The target is a Phage ABA sandwich domain-containing protein from Paenibacillus; the sequence shown may be one domain of it.

Target: MRDVDMDRLVVVDVLQREEDMVAGEDFIGLKEPSGEIRVFKPSQSMDDAMEVAKYVHLFEDGYILHYIKGAFTQKWIWQISRVTEDGIQGFTSGDTPALAICMACLLKSGLKK

Starting nanobody, numbered sequentially from its first residue: EVKLVESGGGLVQPGGSLRLSCAASGSDFGFIDMGWYRQTPGKQRDLVADITVTGRTKYGDSVKGRFTISRDNTKNTVYLQMNSLKPEDTAVYYCYGEDPNDDEYWGQGTQVTVSS

Computed backbone of the complex, before any changes:
Amino acid sequence: MRDVDMDRLVVVDVLQREEDMVAGEDFIGLKEPSGEIRVFKPSQSMDDAMEVAKYVHLFEDGYILHYIKGAFTQKWIWQISRVTEDGIQGFTSGDTPALAICMACLLKSGLKK
Amino acid sequence: EVKLVESGGGLVQPGGSLRLSCAASGSDFGFIDMGWYRQTPGKQRDLVADITVTGRTKYGDSVKGRFTISRDNTKNTVYLQMNSLKPEDTAVYYCYGEDPNDDEYWGQGTQVTVSS
């Protein structure tokens, strides 16, 4: 259920499309302008994760996706990092690139308050 | 190993203010939810404030309007601004966080004492 909870937060808090949301036990659906309802899984689907990344301008704003050894887990993980004047700073990570992107979009949306 | 470290507790007079901070270290993933609970002797932990990764907040009824939670997603840090403190706010305050893997983490607590 963690992935569905993240997908819900993306719809409600990042995309601000709660009115288009159809929530099931194990999935989030989005009603498109065509009237079609599609399954929306930015936490699992690269296509959906990239849709959210484009919406929040993740990569345009200087974030990068790379595959590195986690400093604490000592396992290879997907990381989103911020490139700043002080260097490259890790922002968040995930076991898959979609999860890393989705979490980064959630975190970035919280920064603009 | 994930660690949540609270700071900013102490002794303050009624009507005073304190600002708590909680920094998370040892996590590659960050946190979906972060927040604060408090516990007085002989009672269970009560929610003080919670903030989601996107900035949605919840407050316990007894602190609403007086306390403000915020977070800095670049530092994995959560803050609690406590204003208009009352003796009833005296407690151990625990930092809390939940990561994307449904793992829950707690700090060791910081004492807040509101007394004349």

The structures here are computed, and so is every verdict on whether a mutation strengthens, weakens or preserves binding; nothing was measured.

## Variant 1: G26P/D28S

This variant changes two CDR1 residues of the starting design, the first running best. Predicted affinity decreases sharply, and the starting design stays. In it, D28 packs on target G70, F72, T73 and I77 and hydrogen-bonds to T73 and S93, while G26 only grazes F72. The model cannot place the variant reliably, so its new contacts are unreadable. Serine is smaller than aspartate and uncharged, which may cost much of that network, but the two mutations cannot be separated.

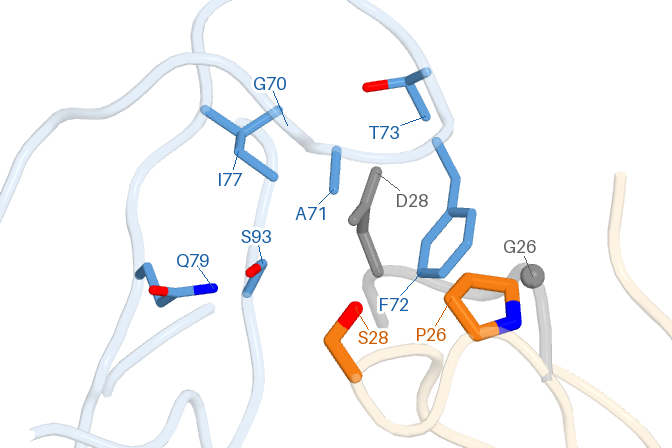
G26P/D28S laid onto the earlier design's pose, near target G70, F72, T73 and S93; the old side chains are gray, the new ones orange and the target's residues blue. Dashes in these pictures mark polar contacts in a single prediction; the text follows the consensus of the predictions, so the two can differ.

## Variant 2: S27A

S27, also in CDR1, becomes alanine. Predicted affinity decreases by a wide margin, so the running best is unchanged. S27 has only a glancing contact with target F72, and the variant has no dependable modelled pose. Alanine lacks serine's hydroxyl, yet the contacts do not explain so large an effect from so small a change.

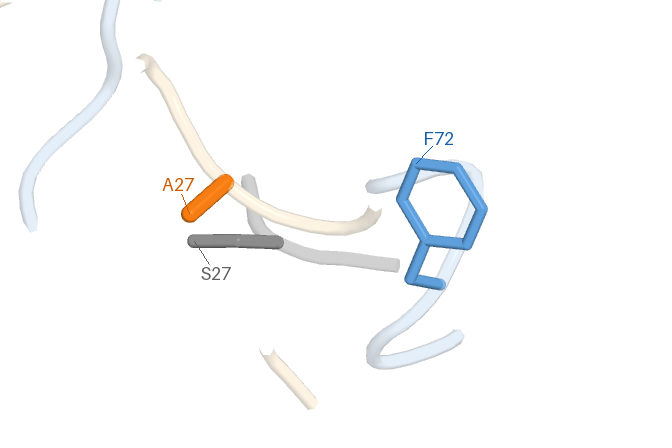
S27A laid onto the earlier design's pose, near target F72.

## Variant 3: G26R/G55V

Arginine replaces G26 in CDR1, and valine replaces G55 in CDR2. There is a large decrease in predicted affinity, and the running best stays in place. Neither glycine does much at the interface: G26 brushes F72, and G55 has no lasting target contact. Both new side chains are far bulkier than glycine, which may be hard to accommodate, but the modelled pose is too uncertain to show where the trouble lies.

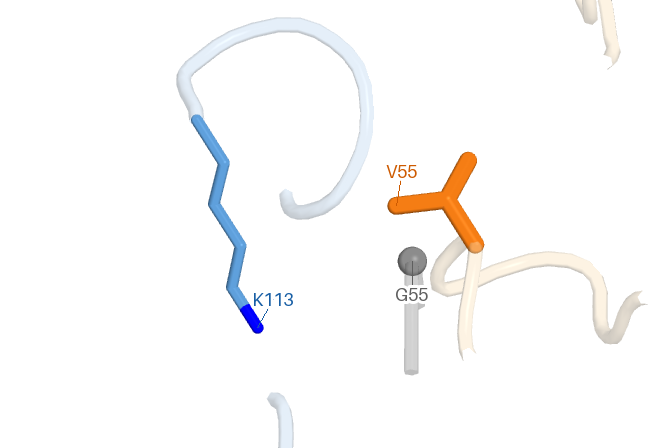
G55V, with target K113 nearby.

## Variant 4: S27K/I32Y

Two CDR1 residues change, S27 to lysine and I32 to tyrosine. Predicted affinity again decreases sharply, and the variant is set aside. In the running best, I32 packs on M6 and M103, two methionines on the target's helices. Tyrosine is larger and carries a polar hydroxyl, which may suit that nonpolar spot less well. With no trustworthy pose and S27 changed too, the cause stays open.

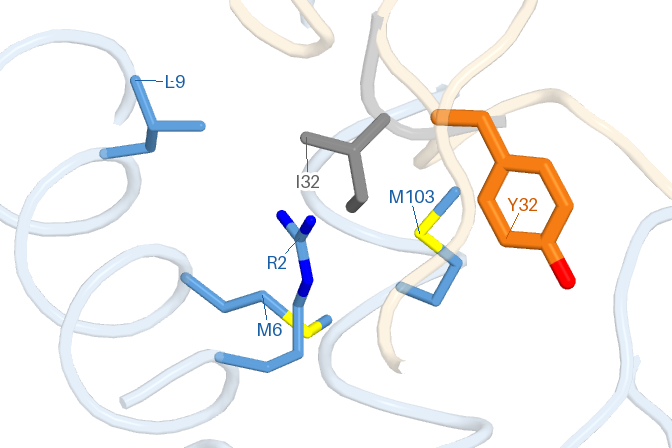
I32Y laid onto the earlier design's pose, near target M6, L9 and M103.

## Variant 5: I32P

Here I32 alone changes, to proline. Predicted affinity increases, and I32P is carried forward in the new running best. P32 keeps the packing on target M6 and M103 and adds M1. CDR3 also gains: D99 forms a backbone-to-backbone hydrogen bond with M1, N101 hydrogen-bonds to D95, and D102 packs on M1. Proline is nonpolar, as isoleucine is, so it probably preserves the fit to the methionines while the added contacts supply the gain.

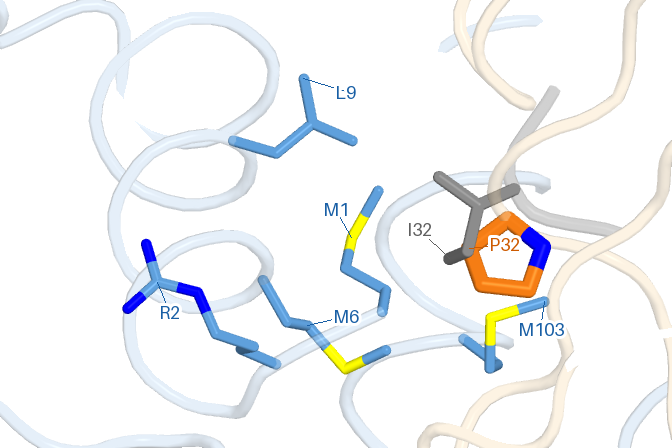
I32P, near target M1, M6, L9 and M103.

## Variant 6: F29R/T52L

This variant puts arginine at F29 in CDR1 and leucine at T52 in CDR2. Predicted affinity decreases, so the running best keeps both original residues. F29 packs on target I77, S93 and G94; R29 gives that up for a salt bridge with D95. L52 packs on L9, just as T52 does. P100 and T54 gain some packing, but P32 loses M6, and N101 no longer packs on D95. The new charge pair probably does not repay the lost aromatic packing, though T52L may contribute.

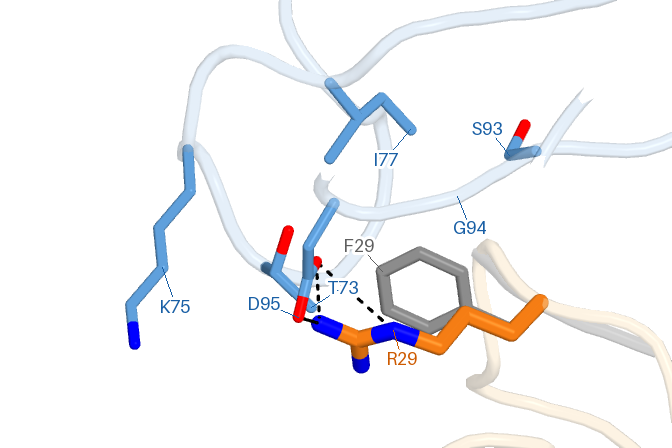
F29R, near target I77, S93, G94 and D95.

## Variant 7: F29N/D33Q/R56N

Three residues change: F29 and D33 in CDR1, and R56 in CDR2. The result is a decrease in predicted affinity, and none of the three is kept. N29 replaces its ring's packing with a hydrogen bond to the backbone of target G94. Q33 grazes M1 much as D33 does. R56 holds D13 through a salt bridge; N56 manages only a hydrogen bond. Asparagine is uncharged, so a weaker hold on acidic D13 is a likely part of the loss, alongside the missing phenyl ring.

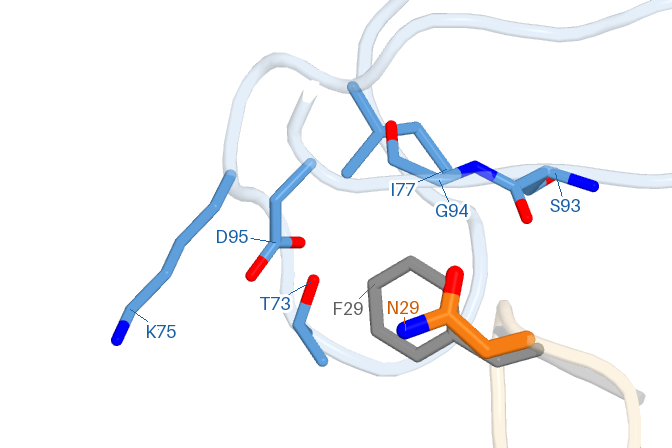
F29N, near target I77, S93, G94 and D95.

## Variant 8: D28K/G30Y/D102Y

Lysine replaces D28, tyrosine replaces G30 in the same loop, and tyrosine replaces D102 in CDR3. Predicted affinity falls steeply, and the running best stands. There, the D28 side chain hydrogen-bonds to the backbone of A71, F72 and T73, and D102 does the same with M1 and R2. G30 has only a light touch on M103. The variant's pose is unreliable. Removing two negative charges, one of them close to R2, plausibly hurts, but the share of each mutation is unknown.

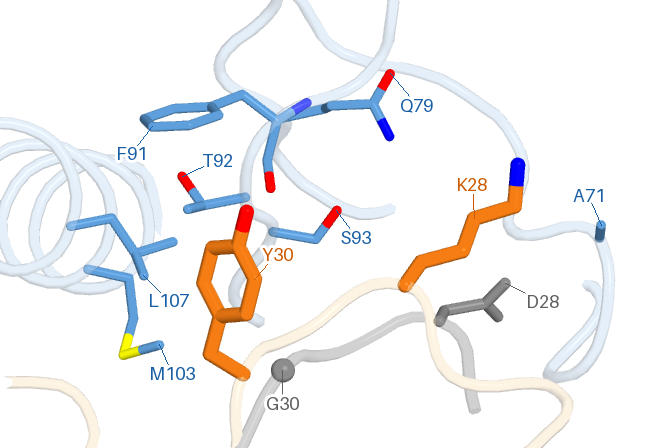
D28K/G30Y laid onto the earlier design's pose, near target A71, F91, S93 and M103.

## Variant 9: G30Q/P100V

G30 in CDR1 becomes glutamine, and P100 in CDR3 becomes valine. Predicted affinity increases, and both mutations enter the running best. Q30 hydrogen-bonds to the backbone of target F91 and S93 and packs on T92 and M103, where glycine had little to offer. V100 keeps M103 and adds M6 and L99. V53 also packs on M103, while E98 loses its packing on M1. A polar side chain along the strand and a nonpolar one against the helices both look suitable, but the gain belongs to the pair.

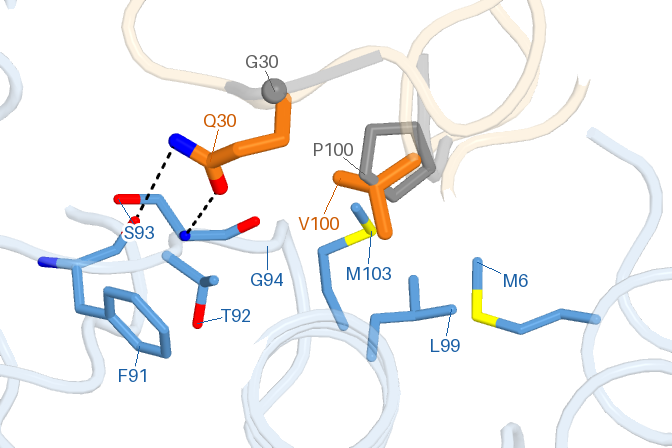
G30Q/P100V, near target M6, F91, S93, L99 and M103.

## Variant 10: D28Y/T52F

Tyrosine replaces D28, and phenylalanine replaces T52. Predicted affinity decreases sharply, so neither mutation is retained. The running best relies on D28 for packing and hydrogen bonds from G70 to T73 and at S93, and on T52 for packing on L9. The variant yields no pose worth reading. Tyrosine lacks aspartate's charge and is much larger, a probable handicap here, but T52F cannot be excluded as a cause.

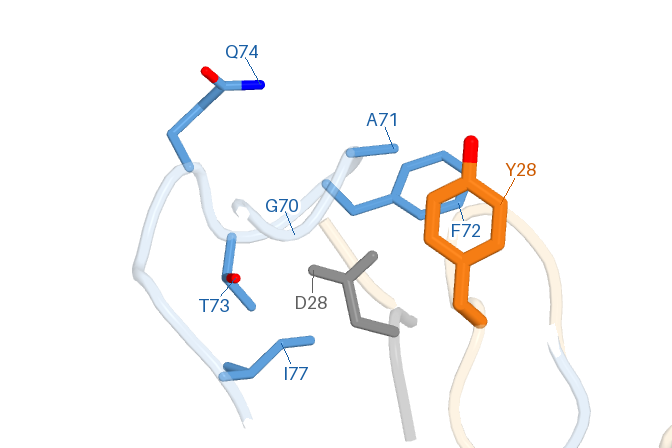
D28Y laid onto the earlier design's pose, near target G70, A71, F72, T73 and I77.

## Variant 11: T52F

Now T52F is made alone. It brings a large decrease in predicted affinity, and T52 remains in the running best. F52 keeps the packing on target L9 and adds M1, which E98 now packs on as well. Against that, N101 in CDR3 loses all its contacts with D95, including its hydrogen bonds. Phenylalanine is much bulkier than threonine, so it may gain local packing at the expense of the neighboring loop.

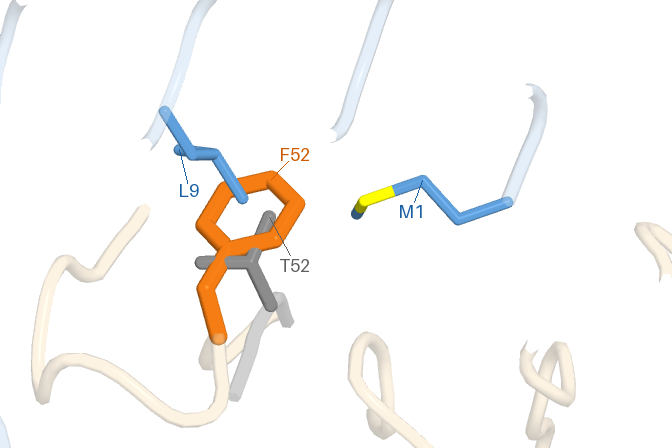
T52F, near target M1 and L9.

## Variant 12: G26L/D33M/E98D

Leucine replaces G26, methionine replaces D33, and aspartate replaces E98 in CDR3. Predicted affinity increases, and all three mutations join the running best. L26 packs on target F72, which glycine merely brushed. M33 packs on M1, which D33 scarcely reached. D98 keeps the side-chain hydrogen bond to M1's backbone and adds packing on that residue. Two larger nonpolar side chains beside F72 and M1 likely help, but nothing separates the three contributions.

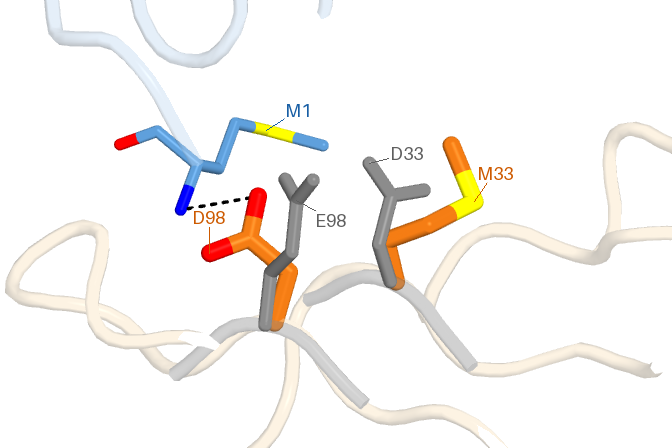
D33M/E98D, near target M1.

## Variant 13: D98R/V100G

Both mutations are in CDR3: arginine at D98 and glycine at V100. Predicted affinity drops by a large margin, and the running best is kept. R98 loses the hydrogen bond to M1's backbone and only skims that residue. G100 has no side chain to fill the space V100 occupies against M6, L99 and M103, so lost nonpolar packing is a likely factor. F29 also lets go of I77 and S93. The shares of the two mutations remain unresolved.

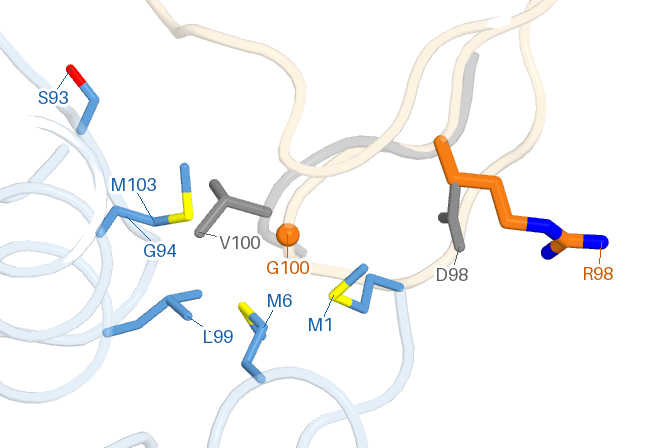
D98R/V100G, near target M1, M6, L99 and M103.

## Variant 14: D28Y

This variant tests D28Y by itself. Predicted affinity decreases sharply, and D28 stays. Y28 packs on target G90 and F91, while every hydrogen bond and packing contact D28 made from G70 to I77 and at S93 is gone. Neighboring F29 also loses I77, S93 and G94. An aromatic ring probably cannot stand in for a small, charged side chain within this polar network.

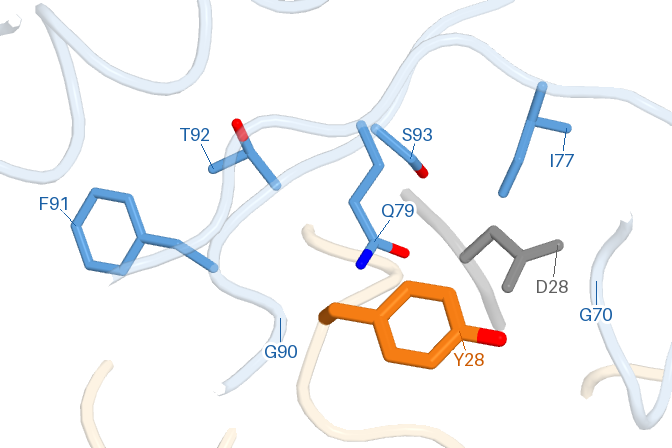
D28Y, with the old binder laid onto the new pose, near target G70, I77, G90, F91 and S93.

## Variant 15: T52F

T52F returns, this time on a running best that carries M33, D98 and the other accepted mutations. Predicted affinity decreases, and threonine is kept. F52 packs on target M1 and L9, but M33 loses its packing on M1 and R56 loses its packing on D13. The large ring may be competing with M33 for M1.

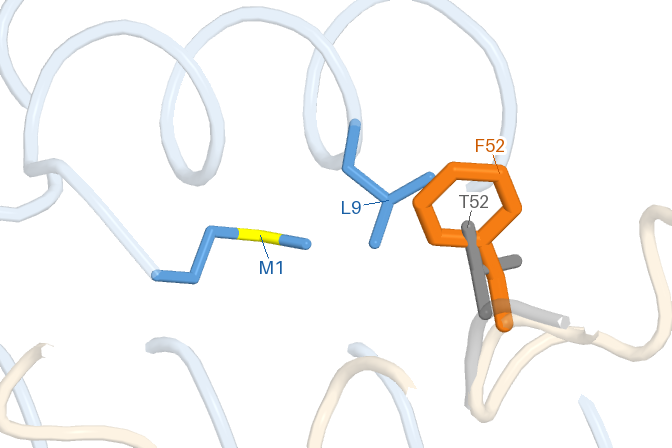
T52F in the later design, near target M1 and L9.

## Variant 16: P32S/R56S/V100D

One residue changes in each CDR: P32 to serine, R56 to serine and V100 to aspartate. Predicted affinity decreases by a wide margin, leaving the running best intact. P32 and V100 both pack on M6 and M103, and R56 forms a salt bridge with D13. The variant has no reliable pose. Polar side chains at 32 and 100 are likely a poor match for that nonpolar surface, though the loss cannot be divided among the three.

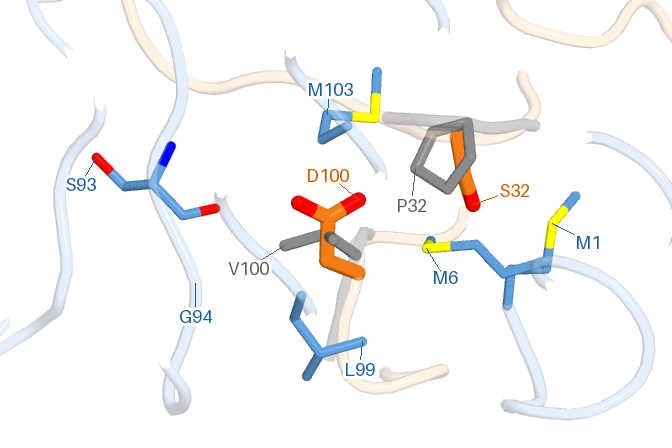
P32S/V100D laid onto the earlier design's pose, near target M1, M6, L99 and M103.

## Variant 17: S27Y/D28L/D98W

Tyrosine replaces S27, leucine replaces D28, and tryptophan replaces D98. The outcome is a steep decrease in predicted affinity, and all three are dropped. Y27 finds no lasting target contact. L28 packs only on G90, and F29 loses its contacts with I77, S93 and G94. W98 packs on M1 and R2 but gives up the hydrogen bond to M1's backbone. Nonpolar leucine cannot replace aspartate's hydrogen bonds, a likely contributor in this three-part change.

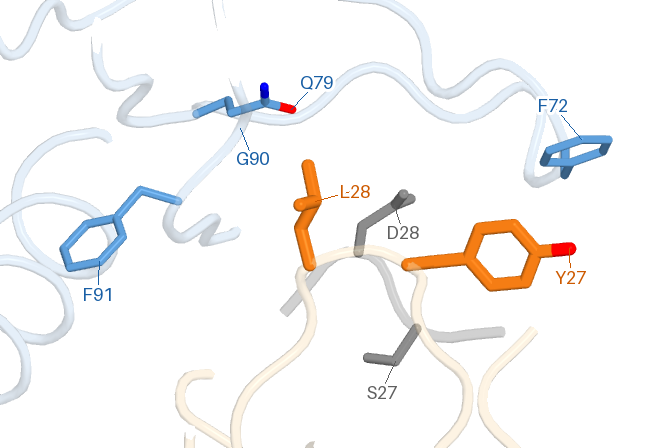
S27Y/D28L, with the old binder laid onto the new pose, near target F72, G90 and F91.

## Variant 18: D99N

D99 in CDR3 becomes asparagine. Predicted affinity is essentially unchanged, so the running best stays as it is. The one contact here, a backbone-to-backbone hydrogen bond with target M1, is present before and after. Since the side chain takes no part in it, losing the charge probably matters little.

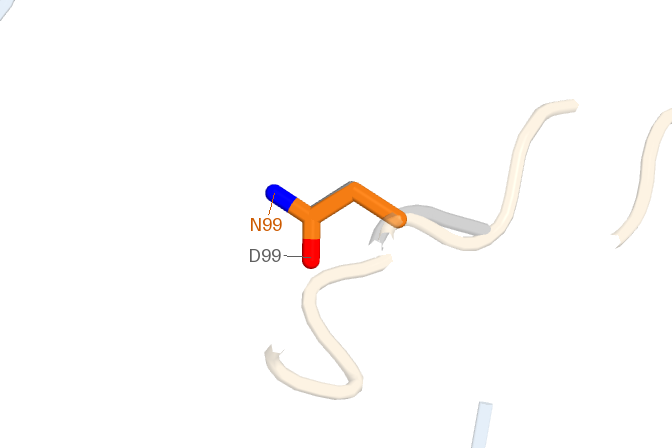
D99N, with no target residue close enough to be drawn.

## What this target wants from a binder

The overall best is the design from variant 12, with G26L, G30Q, I32P, D33M, E98D and P100V. Its predicted affinity is far higher than that of the starting design.

Final design: EVKLVESGGGLVQPGGSLRLSCAASLSDFQFPMMGWYRQTPGKQRDLVADITVTGRTKYGDSVKGRFTISRDNTKNTVYLQMNSLKPEDTAVYYCYGDDVNDDEYWGQGTQVTVSS

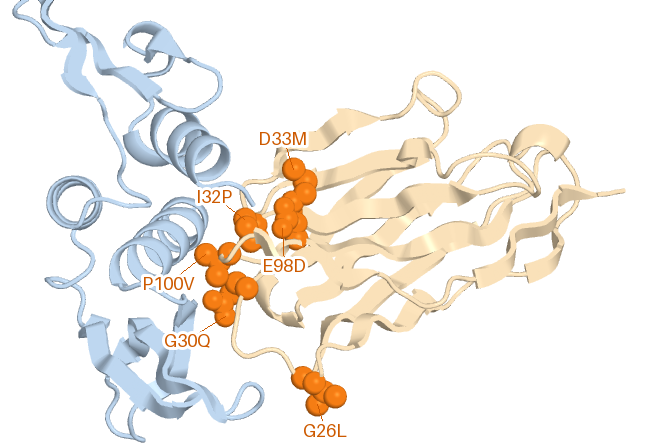
The whole final complex, with the target pale blue, the binder pale orange and the side chains that differ from the start as orange spheres.

The predictions favor aspartate at binder position 28 most clearly. It hydrogen-bonds along target A71 to T73, and serine, lysine, tyrosine and leucine all accompany large losses; tyrosine does so alone. Next to it, F29 favors an aromatic ring against I77, S93 and G94, although its replacements were tested only in combinations. S27 is best left alone, for reasons the contacts do not reveal.

The target's helices offer a nonpolar surface around M6, L99 and M103. Position 32 favors proline, which helped by itself. Valine at 100 looks suitable, but it arrived with Q30, whose polar side chain reaches the backbone of S93. Polar or missing side chains at 32 and 100 appear only in losing combinations.

At position 52, keep threonine: phenylalanine alone lowered predicted affinity in two backgrounds, despite extra packing. Position 56 favors arginine, whose positive charge pairs with D13; its uncharged replacements came only in weaker combinations.

Around target M1 and R2, acidic side chains at 98 and 102 seem useful, and methionine at 33 adds packing on M1. At 99 the backbone does the work, so the side chain appears free to vary. Leucine at 26 fits beside F72, though its benefit was never isolated. Overall, avoid trading the hydrogen bonds of D28 or D98 for bulk, and judge a new contact by what its neighbors lose.